The starting design is a 94-residue minibinder directed at an organic solvent tolerance-like N-terminal domain-containing protein from Sulfurimonas sp. All structures and binding outcomes described here come from computational prediction, not from measurement.

Target sequence: MLGSAATRYSNRYTVQNIDYTDNEKEEYIANMKAQHGIYKDNIVTLSGNVAYVRDDGLTFKTQKAVYKKKTSSVVSDVGYVAYLNDSIIKGSYIRYNNKKNRIFSKNVRAKIELQER

Starting design: EKKLIVEINIDGDTLIDRSTLLSIARSIYNAFKGGEETVKFTVSPPSSDKNGSSFSSSYLLYFLIYLPSNGNLEALEELLKELEEEEEEEEEEQ

Here is the predicted structure of the unmutated complex.
């Protein structure tokens, strides 16, 4: 995880201006940016203009996201916007469980574009 | 050549039953084949367990984004059938 500033405490690690790229997966390359991050006890908390961008067309933006490594889950309880190509999805809450590939969200507002082939 | 913009508003959490999910998908498919330019749905969150299996309404969004781009109802029905079969297999393994 790369940032412009980092501080280590005895039980946690903090980073400023995060810009991290994961290119080890075969399906896509992903980039994560945030203004502030905290890592403690296998939990990553990101805040401040959080942006997760994949080269397969997915963009996810929020002001706060919590990733729990033990359960491979991501939660945002402050609202989010996701883009996939020309479609947009917004909600006030999202939880994604990567092990089960399940999405739970609240107050979803979406505009989905379908095209004839 | 035509595009359909589907506006979906879900109040509260995203759990819906299978019959409601399929009804929405059929309406979207019919609107697309009928040449509509937009459709809008609002889903209010009743308890959906009264009608058997409950699914996250996020699966409808996932279907529209990742499964067939033309809103194919057969693909949606097959996905839901596979999900129900997975739940049955897990119960039998327990």
């Amino acid at each position: 995880m790369l940032g412009s500033a980092a501080t280590r405490y005895s039980n946690r690690y903090t980073v400023q201006n995060i810009d991290y790229t994961d290119n080890e997966k075969e399906e896509y390359i992903a980039n994560m940016k945030a203004q502030h991050g905290i890592y403690k006890d296998n939990i990553v908390t990101l805040s401040g203009n959080v942006a997760y961008v994949r080269d397969d067309g997915l963009t996810f933006k929020t002001q706060k996201a919590v990733y729990k490594k033990k359960t491979s889950s991501v939660v945002s309880d402050v609202g989010y916007v996701a883009y996939l190509n020309d479609s947009i999805i917004k909600g006030s809450y999202i939880r994604y469980n990567n092990k089960k590939n399940r999405i739970f969200s609240k107050n979803v507002r979406a505009k989905i574009e379908l095209q004839e082939r | 050549e035509k595009k359909l913009i589907v506006e979906i508003n879900i109040d509260g959490d995203t759990l819906i039953d299978r019959s409601t999910l399929l009804s929405i998908a059929r309406s979207i498919y019919n609107a697309f084949k009928g040449g509509e330019e937009t459709v809008k749905f609002t889903v209010s969150p009743p308890s959906s367990d009264k009608n058997g299996s409950s699914f996250s309404s996020s699966y409808l969004l996932y279907f529209l984004i990742y499964l067939p781009s033309n809103g194919n109802l057969e693909a949606l029905e097959e996905l839901l059938k596979e999900l129900e079969e997975e739940e049955e297999e897990e119960e039998e393994e327990q």

The binder's first strand runs antiparallel to the target's last, forming backbone hydrogen bonds from target Asn107 to Glu116. Binder Lys3 and Asp11 add salt bridges to target Glu113 and Arg109. The first helix rests Phe32 on target residues 114 to 116, while the second lies against target Leu84, Ile89, Ile103, Ile112 and Leu114.

Each variant is made from the best design so far, called the parent. Replaced residues are always the binder's, and the partners they touch are the target's.

## Positions 8 and 83

Isoleucine 8 to glutamine is combined with leucine 83 to tryptophan. Ile8 pairs its backbone with target Ala110, and Leu83 grazes Arg102. The predicted affinity falls far below the parent's, and no reliable pose emerges. A polar strand residue or a bulky ring in the third helix could each disturb packing.

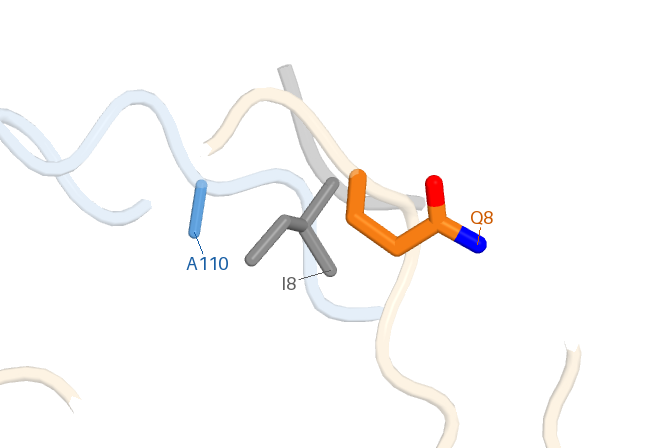
Isoleucine 8 to glutamine beside target Ala110, with the old side chain gray, the new one orange and the target blue. Throughout, dashed lines are the polar contacts of just the one model drawn; the text counts only contacts that most of the models share.

## Positions 7 and 8

Glutamate 7 to arginine accompanies isoleucine 8 to threonine. Glu7 lies against target Lys111, next to the pairing of Ile8 with Ala110. Predicted binding is judged much worse, again without a dependable pose. Arginine may repel Lys111, but both variants so far make position 8 polar, suggesting that it needs a hydrophobic residue.

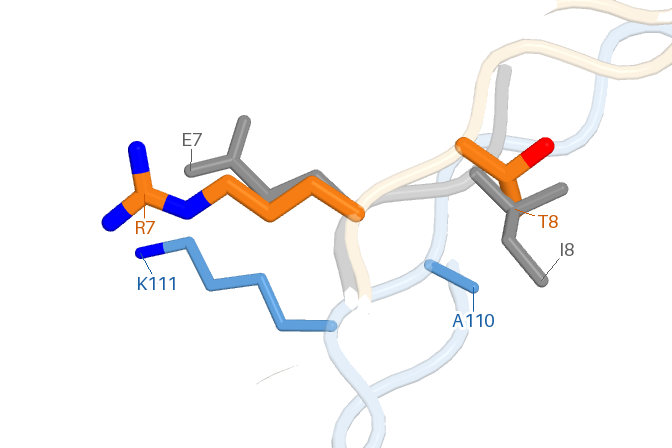
Isoleucine 8 to threonine and glutamate 7 to arginine, with target Ala110 and Lys111.

## Positions 5 and 13

The replacements are isoleucine 5 to leucine and aspartate 13 to alanine. Ile5 brushes target residues 111 to 113, and Asp13 rests on Phe104. The variant looks like a worse binder in the prediction. Ala13 touches Phe104 and Lys106, but binder Val6 loses Leu114. Leucine's lower preference for strands may contribute.

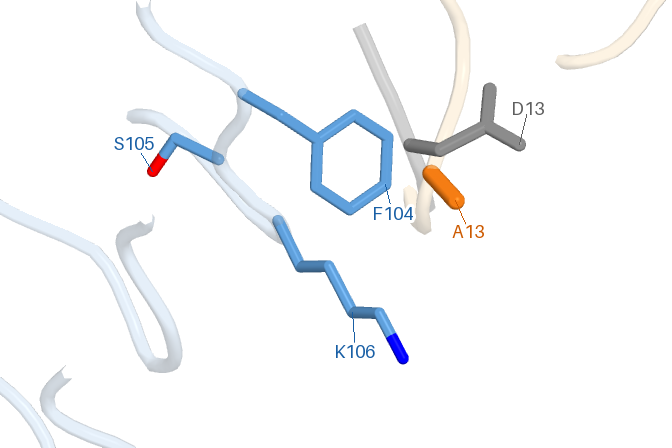
Aspartate 13 to alanine, with target Phe104, Ser105 and Lys106.

## Position 28

Isoleucine 28 to arginine alters a first-helix residue that only skims target Leu114. The computed outcome is a large loss of binding, with no reliable pose. So slight a contact hardly explains this; the charge may instead disrupt the binder's hydrophobic core.

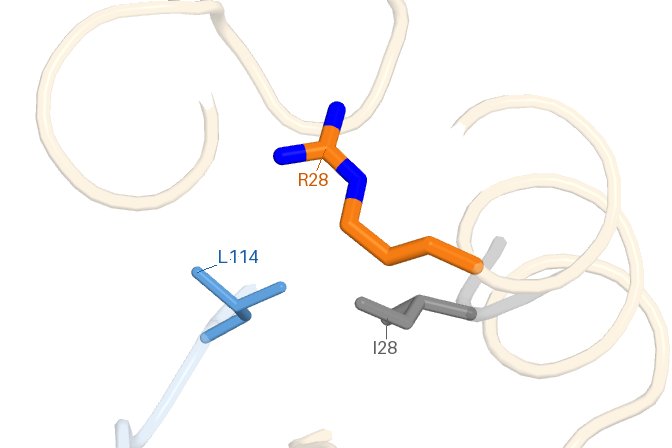
Isoleucine 28 to arginine near target Leu114.

## Positions 58 and 68

Serine 58 to alanine and proline 68 to methionine both fall in the second helix. Ser58 touches target Ile103, while Pro68 has no lasting partner. The predicted affinity exceeds the parent's, and this variant becomes the parent.

Ala58 meets Arg102, and Met68 reaches Tyr83, Leu84, Ser87 and Ile89. Binder Leu61 now contacts Ile103, and Gly71 pairs with the Gln115 backbone. Flexible, nonpolar methionine plausibly suits this largely hydrophobic patch, and both replacements favor a helix, so neither earns sole credit.

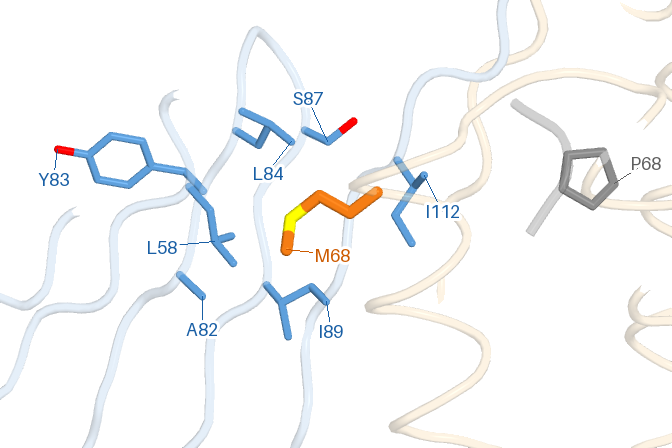
Proline 68 to methionine, the old binder laid onto the new pose, with target residues including Tyr83, Leu84, Ser87 and Ile89.

## Positions 61 and 73

Leucine 61 to phenylalanine is paired with leucine 73 to histidine. Leu61 sits on target Ile103 and Ser105, and Leu73 grazes Glu116. Modelled binding is judged worse. Phe61 additionally reaches target Tyr80, Ile89 and Ile94, while His73 remains peripheral. The wider contact brings no net benefit, perhaps because the ring crowds the site or histidine packs poorly.

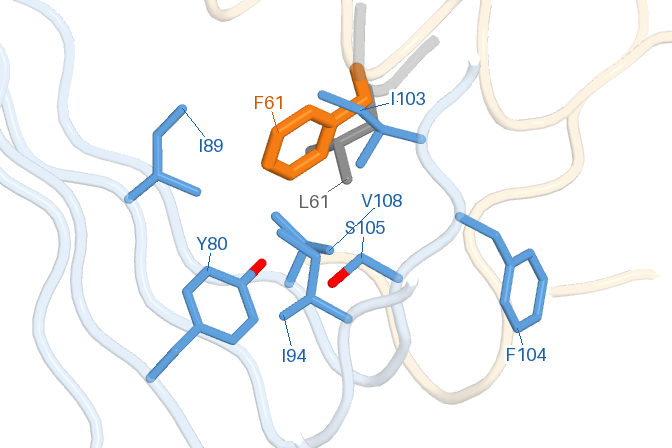
Leucine 61 to phenylalanine, with target residues including Tyr80, Ile89, Ile94, Ile103 and Ser105.

## Position 14

Threonine 14 to phenylalanine changes a loop residue in faint contact with target Ser105. The variant looks like a far worse binder in the model. Phe14 finds no stable partner, and binder Lys2 loses its backbone bond to Glu116. The loop may not accommodate a ring, although the contacts leave the size of the loss unexplained.

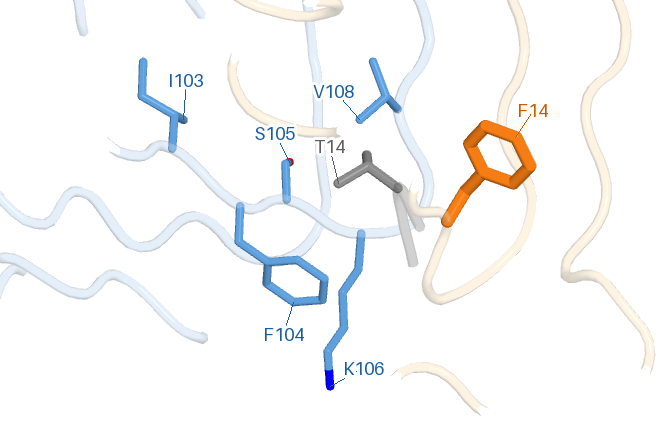
Threonine 14 to phenylalanine, with target residues 103 to 106 and Val108.

## Position 64

Leucine 64 to isoleucine reshapes a side chain resting on target Ile112. The predicted outcome is a gain in binding, and the replacement is carried forward. Ile64 touches both Ala110 and Ile112, binder Leu61 gains Phe104, and Tyr62 hydrogen-bonds to the Ile103 backbone. Branching nearer the backbone appears to seat the helix better, although some contacts elsewhere lapse.

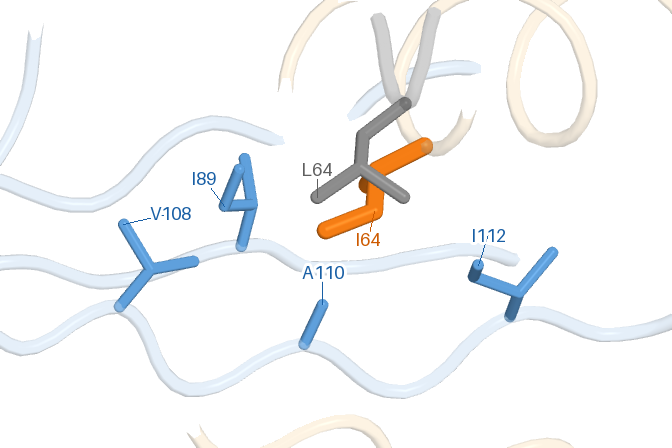
Leucine 64 to isoleucine, with target Ile89, Val108, Ala110 and Ile112.

## Positions 32 and 62

Phenylalanine 32 to arginine joins tyrosine 62 to phenylalanine. Phe32 covers target Gln115 and Glu116, while Tyr62 touches Arg102 and bonds to the Ile103 backbone. The computed affinity trails the parent's by a wide margin. Arg32 keeps the same partners, but Phe62, lacking the hydroxyl, loses the bond and scarcely reaches Ile103. That loss and the new charge at 32 are both plausible causes.

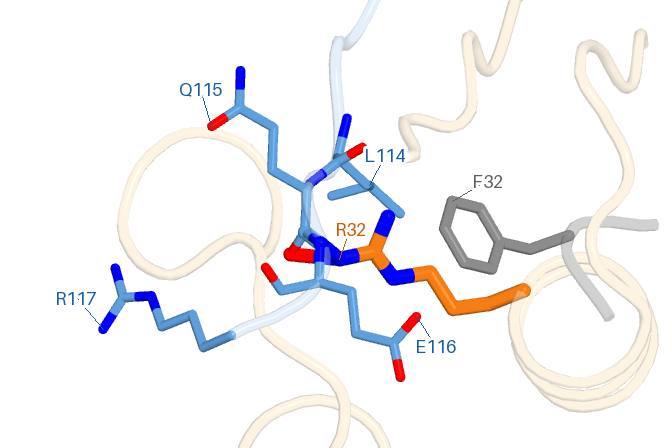
Phenylalanine 32 to arginine, with target Leu114, Gln115, Glu116 and Arg117.

## Positions 5 and 13 again

Isoleucine 5 to valine accompanies aspartate 13 to isoleucine. In this parent, Ile5 contacts target Glu113 and Asp13 contacts Phe104. Predicted binding is judged about equivalent, and the parent stays. Val5 makes only light contact, while Ile13 touches Phe104 and Lys106. The charge at 13 seems dispensable, and valine retains the strand-favoring branching that the earlier leucine lacks.

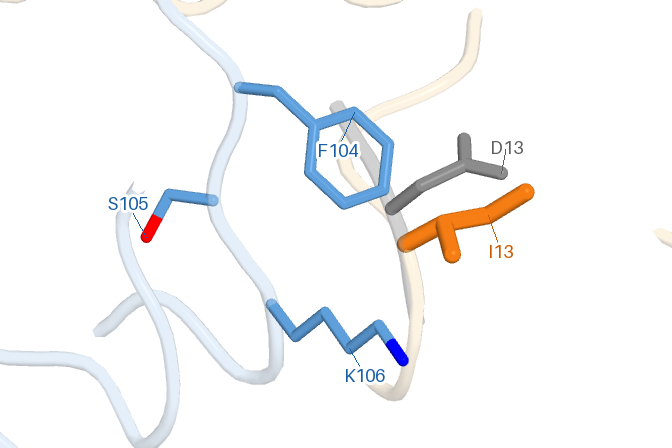
Aspartate 13 to isoleucine, with target Phe104, Ser105 and Lys106.

## Positions 61 and 65

The replacements are leucine 61 to asparagine and isoleucine 65 to aspartate. Both original residues lie on target Ile103, and Leu61 also meets Phe104. The variant is predicted to be a worse binder. Asn61 bonds to the Ile103 backbone, but Asp65 has no persistent contact and binder Tyr62 leaves Ile103. The new bond probably cannot repay the lost hydrophobic packing.

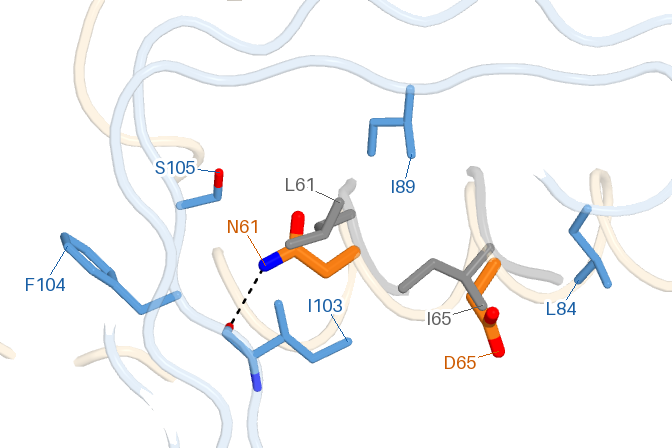
Leucine 61 to asparagine and isoleucine 65 to aspartate, with target Leu84, Ile89 and residues 103 to 105.

## Positions 2 and 61

Lysine 2 to glutamate is combined with leucine 61 to glutamine. Lys2 pairs with the backbone of target Glu116, and Leu61 covers Ile103 and Phe104. The modelled outcome is a loss of binding. Glu2 keeps the pairing but brings like charges together. Gln61 keeps leucine's partners, yet binder Tyr62 again leaves Ile103. Repulsion and added polarity may both count.

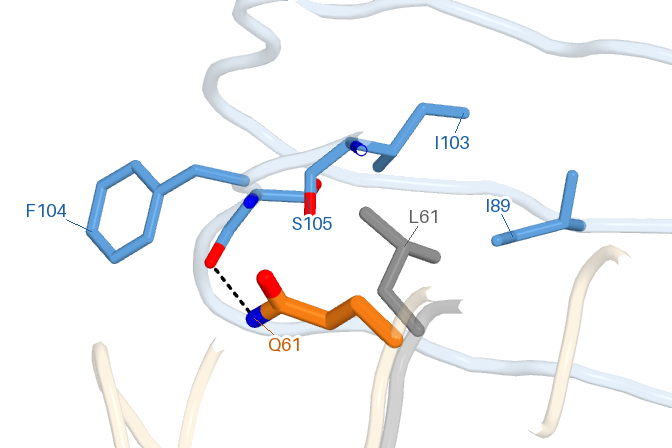
Leucine 61 to glutamine, with target Ile89, Ile103, Phe104 and Ser105.

## Positions 73 and 76

Leucine 73 to glutamine and leucine 76 to lysine alter the third helix. Leu73 pairs with the target Gln115 backbone and touches Glu116, while Leu76 skims Leu114. The predicted affinity is far below the parent's. Neither new residue holds a contact, and binder Gly71 and Asn72 lose Gln115 and Arg117, respectively. The leucines may keep this segment in position.

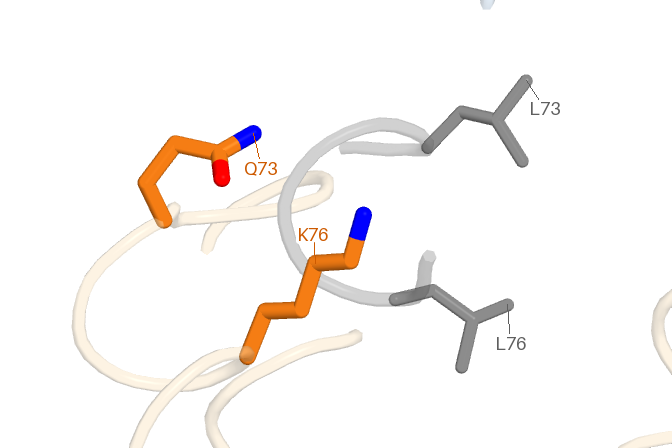
Leucine 73 to glutamine and leucine 76 to lysine, the old binder laid onto the new pose, with no target residue near enough to draw.

## Positions 59 and 68

Tyrosine 59 to serine accompanies methionine 68 to arginine. Tyr59 has no regular partner in this parent, whereas Met68 nestles among target Leu84, Ser87, Ile88, Ile89 and Ile112. Computed binding is judged much worse. The pose shifts, Arg68 lies on Leu114 instead, and binder Leu61 loses Ile103 and Phe104. The hydrophobic patch probably rejects the charge, though Ser59, which finds no partner, may also contribute.

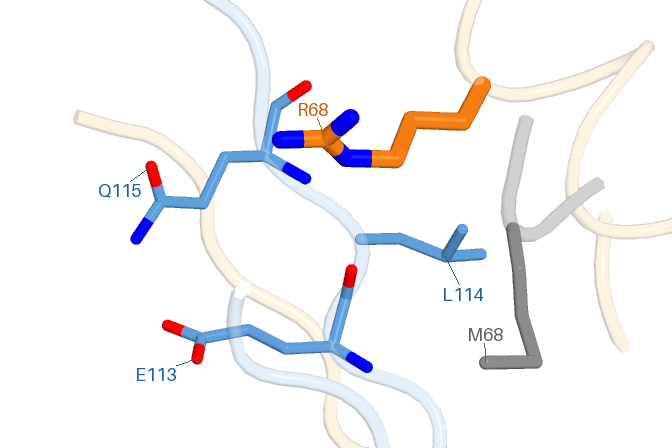
Methionine 68 to arginine, the old binder laid onto the new pose, with target Glu113, Leu114 and Gln115.

## Positions 4 and 73

Leucine 4 to phenylalanine is paired with leucine 73 to isoleucine. The original residues form backbone bonds with target Leu114 and Gln115, respectively. The variant looks like a worse binder in the prediction. Both bonds survive and Ile73 gains Leu114, but binder Val6 loses Leu114, and Lys3 and Phe32 lose Gln115. Packing here seems sensitive to side-chain shape.

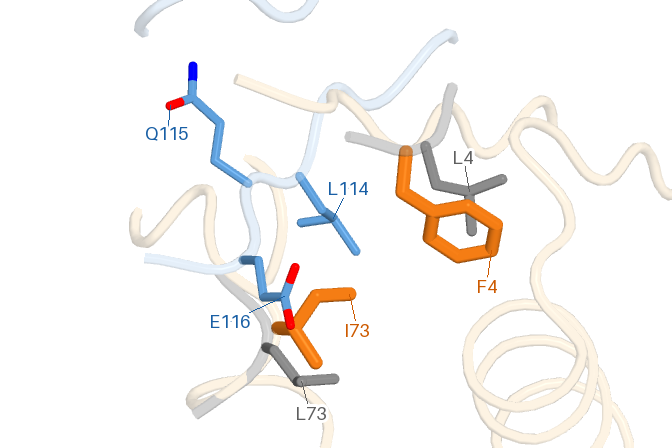
Leucine 73 to isoleucine and leucine 4 to phenylalanine, with target Leu114, Gln115 and Glu116.

## Position 7

Glutamate 7 to isoleucine removes an acid lying against target Lys111. The predicted outcome is no real change in binding, and the parent stays. Ile7 merely brushes Ala110, while binder Ile5 takes up the Lys111 contact. The acid thus appears unnecessary.

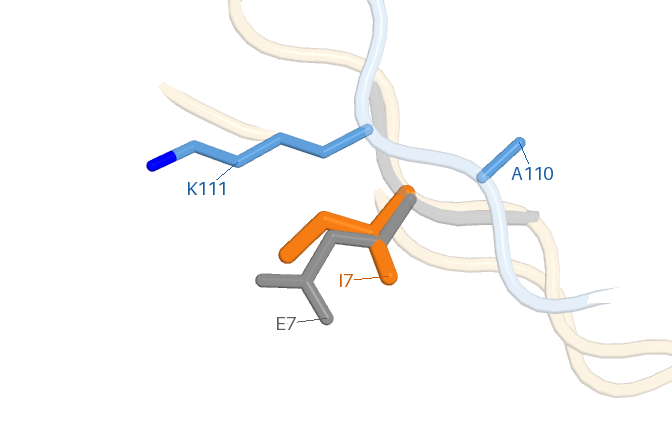
Glutamate 7 to isoleucine, with target Ala110 and Lys111.

## Positions 3 and 76

The replacements are lysine 3 to glutamate and leucine 76 to glutamate. Lys3 forms a salt bridge with target Glu113 and touches Gln115, while Leu76 grazes Leu114. The modelled affinity falls far short of the parent's, and no trustworthy pose results. Glu3 would face a like charge, and Glu76 may destabilize the binder's packing.

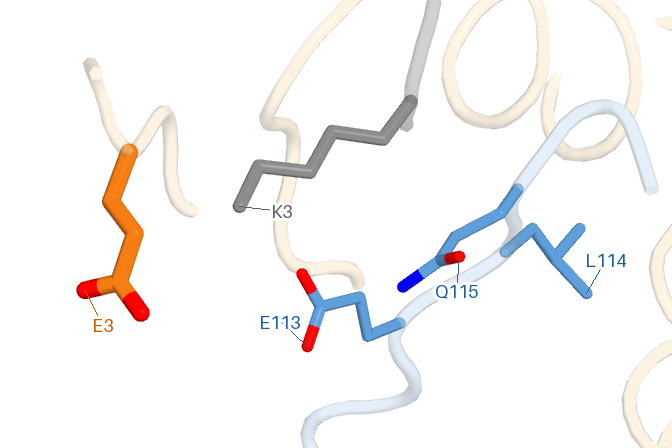
Lysine 3 to glutamate, the variant laid onto the earlier pose, with target Glu113, Leu114 and Gln115.

## Positions 32 and 68

Phenylalanine 32 to tryptophan joins methionine 68 to tyrosine. Phe32 rests on target Gln115 and Glu116, and Met68 fills the patch around Ile89. Predicted binding is judged far worse. Trp32 adds Leu114. Tyr68 touches Leu84 and bonds to Asn85 but misses Ser87, Ile88, Ile89 and Ile112, and binder Tyr62 leaves Ile103. A rigid ring probably cannot follow methionine's path, though tryptophan's bulk may share the cost.

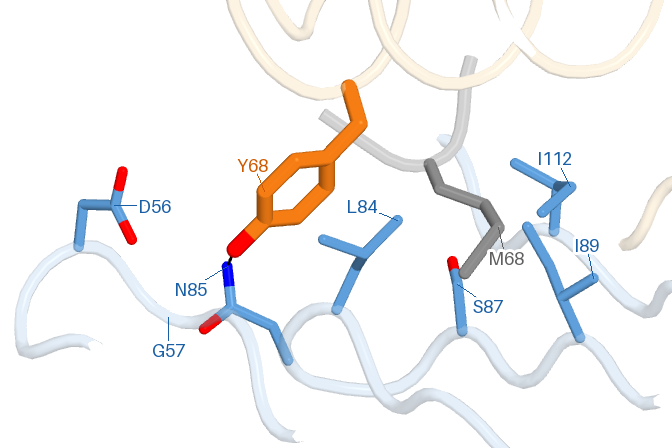
Methionine 68 to tyrosine, with target residues including Leu84, Asn85, Ser87, Ile89 and Ile112.

## Positions 7 and 71

Glutamate 7 to isoleucine returns, with glycine 71 to asparagine. Glu7 touches target Lys111, and Gly71 pairs with the Gln115 backbone. The variant looks like a better binder in the model, and both replacements are kept.

Ile7 again only brushes Ala110. Asn71 preserves the Gln115 pairing and adds a hydrogen bond to the Glu113 backbone. Because Ile7 alone makes no real difference in the same parent, the gain most likely comes from asparagine, whose amide can satisfy an exposed backbone group.

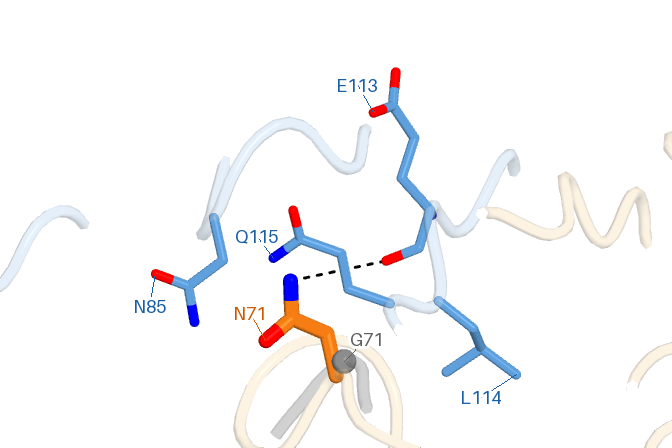
Glycine 71 to asparagine, with target Asn85, Glu113, Leu114 and Gln115.

## What the target asks of a binder

The best design carries Ile7, Ala58, Ile64, Met68 and Asn71. It is predicted to bind far better than the starting design, through a confidently modelled interface.

Final design: EKKLIVIINIDGDTLIDRSTLLSIARSIYNAFKGGEETVKFTVSPPSSDKNGSSFSSAYLLYFIIYLMSNNNLEALEELLKELEEEEEEEEEEQ

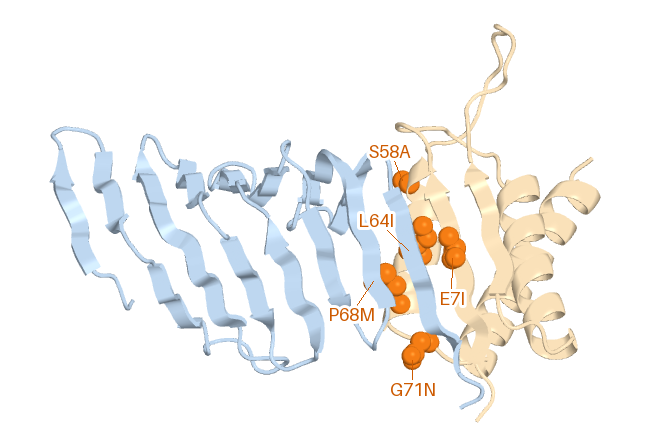
The final complex, with the target pale blue, the binder pale orange and side chains differing from the start as orange spheres.

The predictions favor a binder strand whose even positions from 2 to 12 pair with the target backbone from Glu116 to Asn107. Hydrophobic Ile8 and the salt bridges from Lys3 and Asp11 persist in the best design, whereas positions 7 and 13 appear tolerant.

On the second helix, they favor aliphatic side chains: Leu61 and Ile65 on target Ile103, Ile64 on Ala110, and flexible Met68 among Leu84, Ile89 and Ile112. The favored polar groups, on binder Tyr62 and Asn71, bond to the target's backbone. Phe32 covers the end of the target strand.

The predictions disfavor arginine at binder position 28 and phenylalanine at 14. With less certainty, since these replacements come in pairs, they also disfavor acids facing target Glu113 or Glu116, polar or charged residues at binder positions 8, 61, 65, 68, 73 and 76, and larger rings at 4, 32, 61 and 68.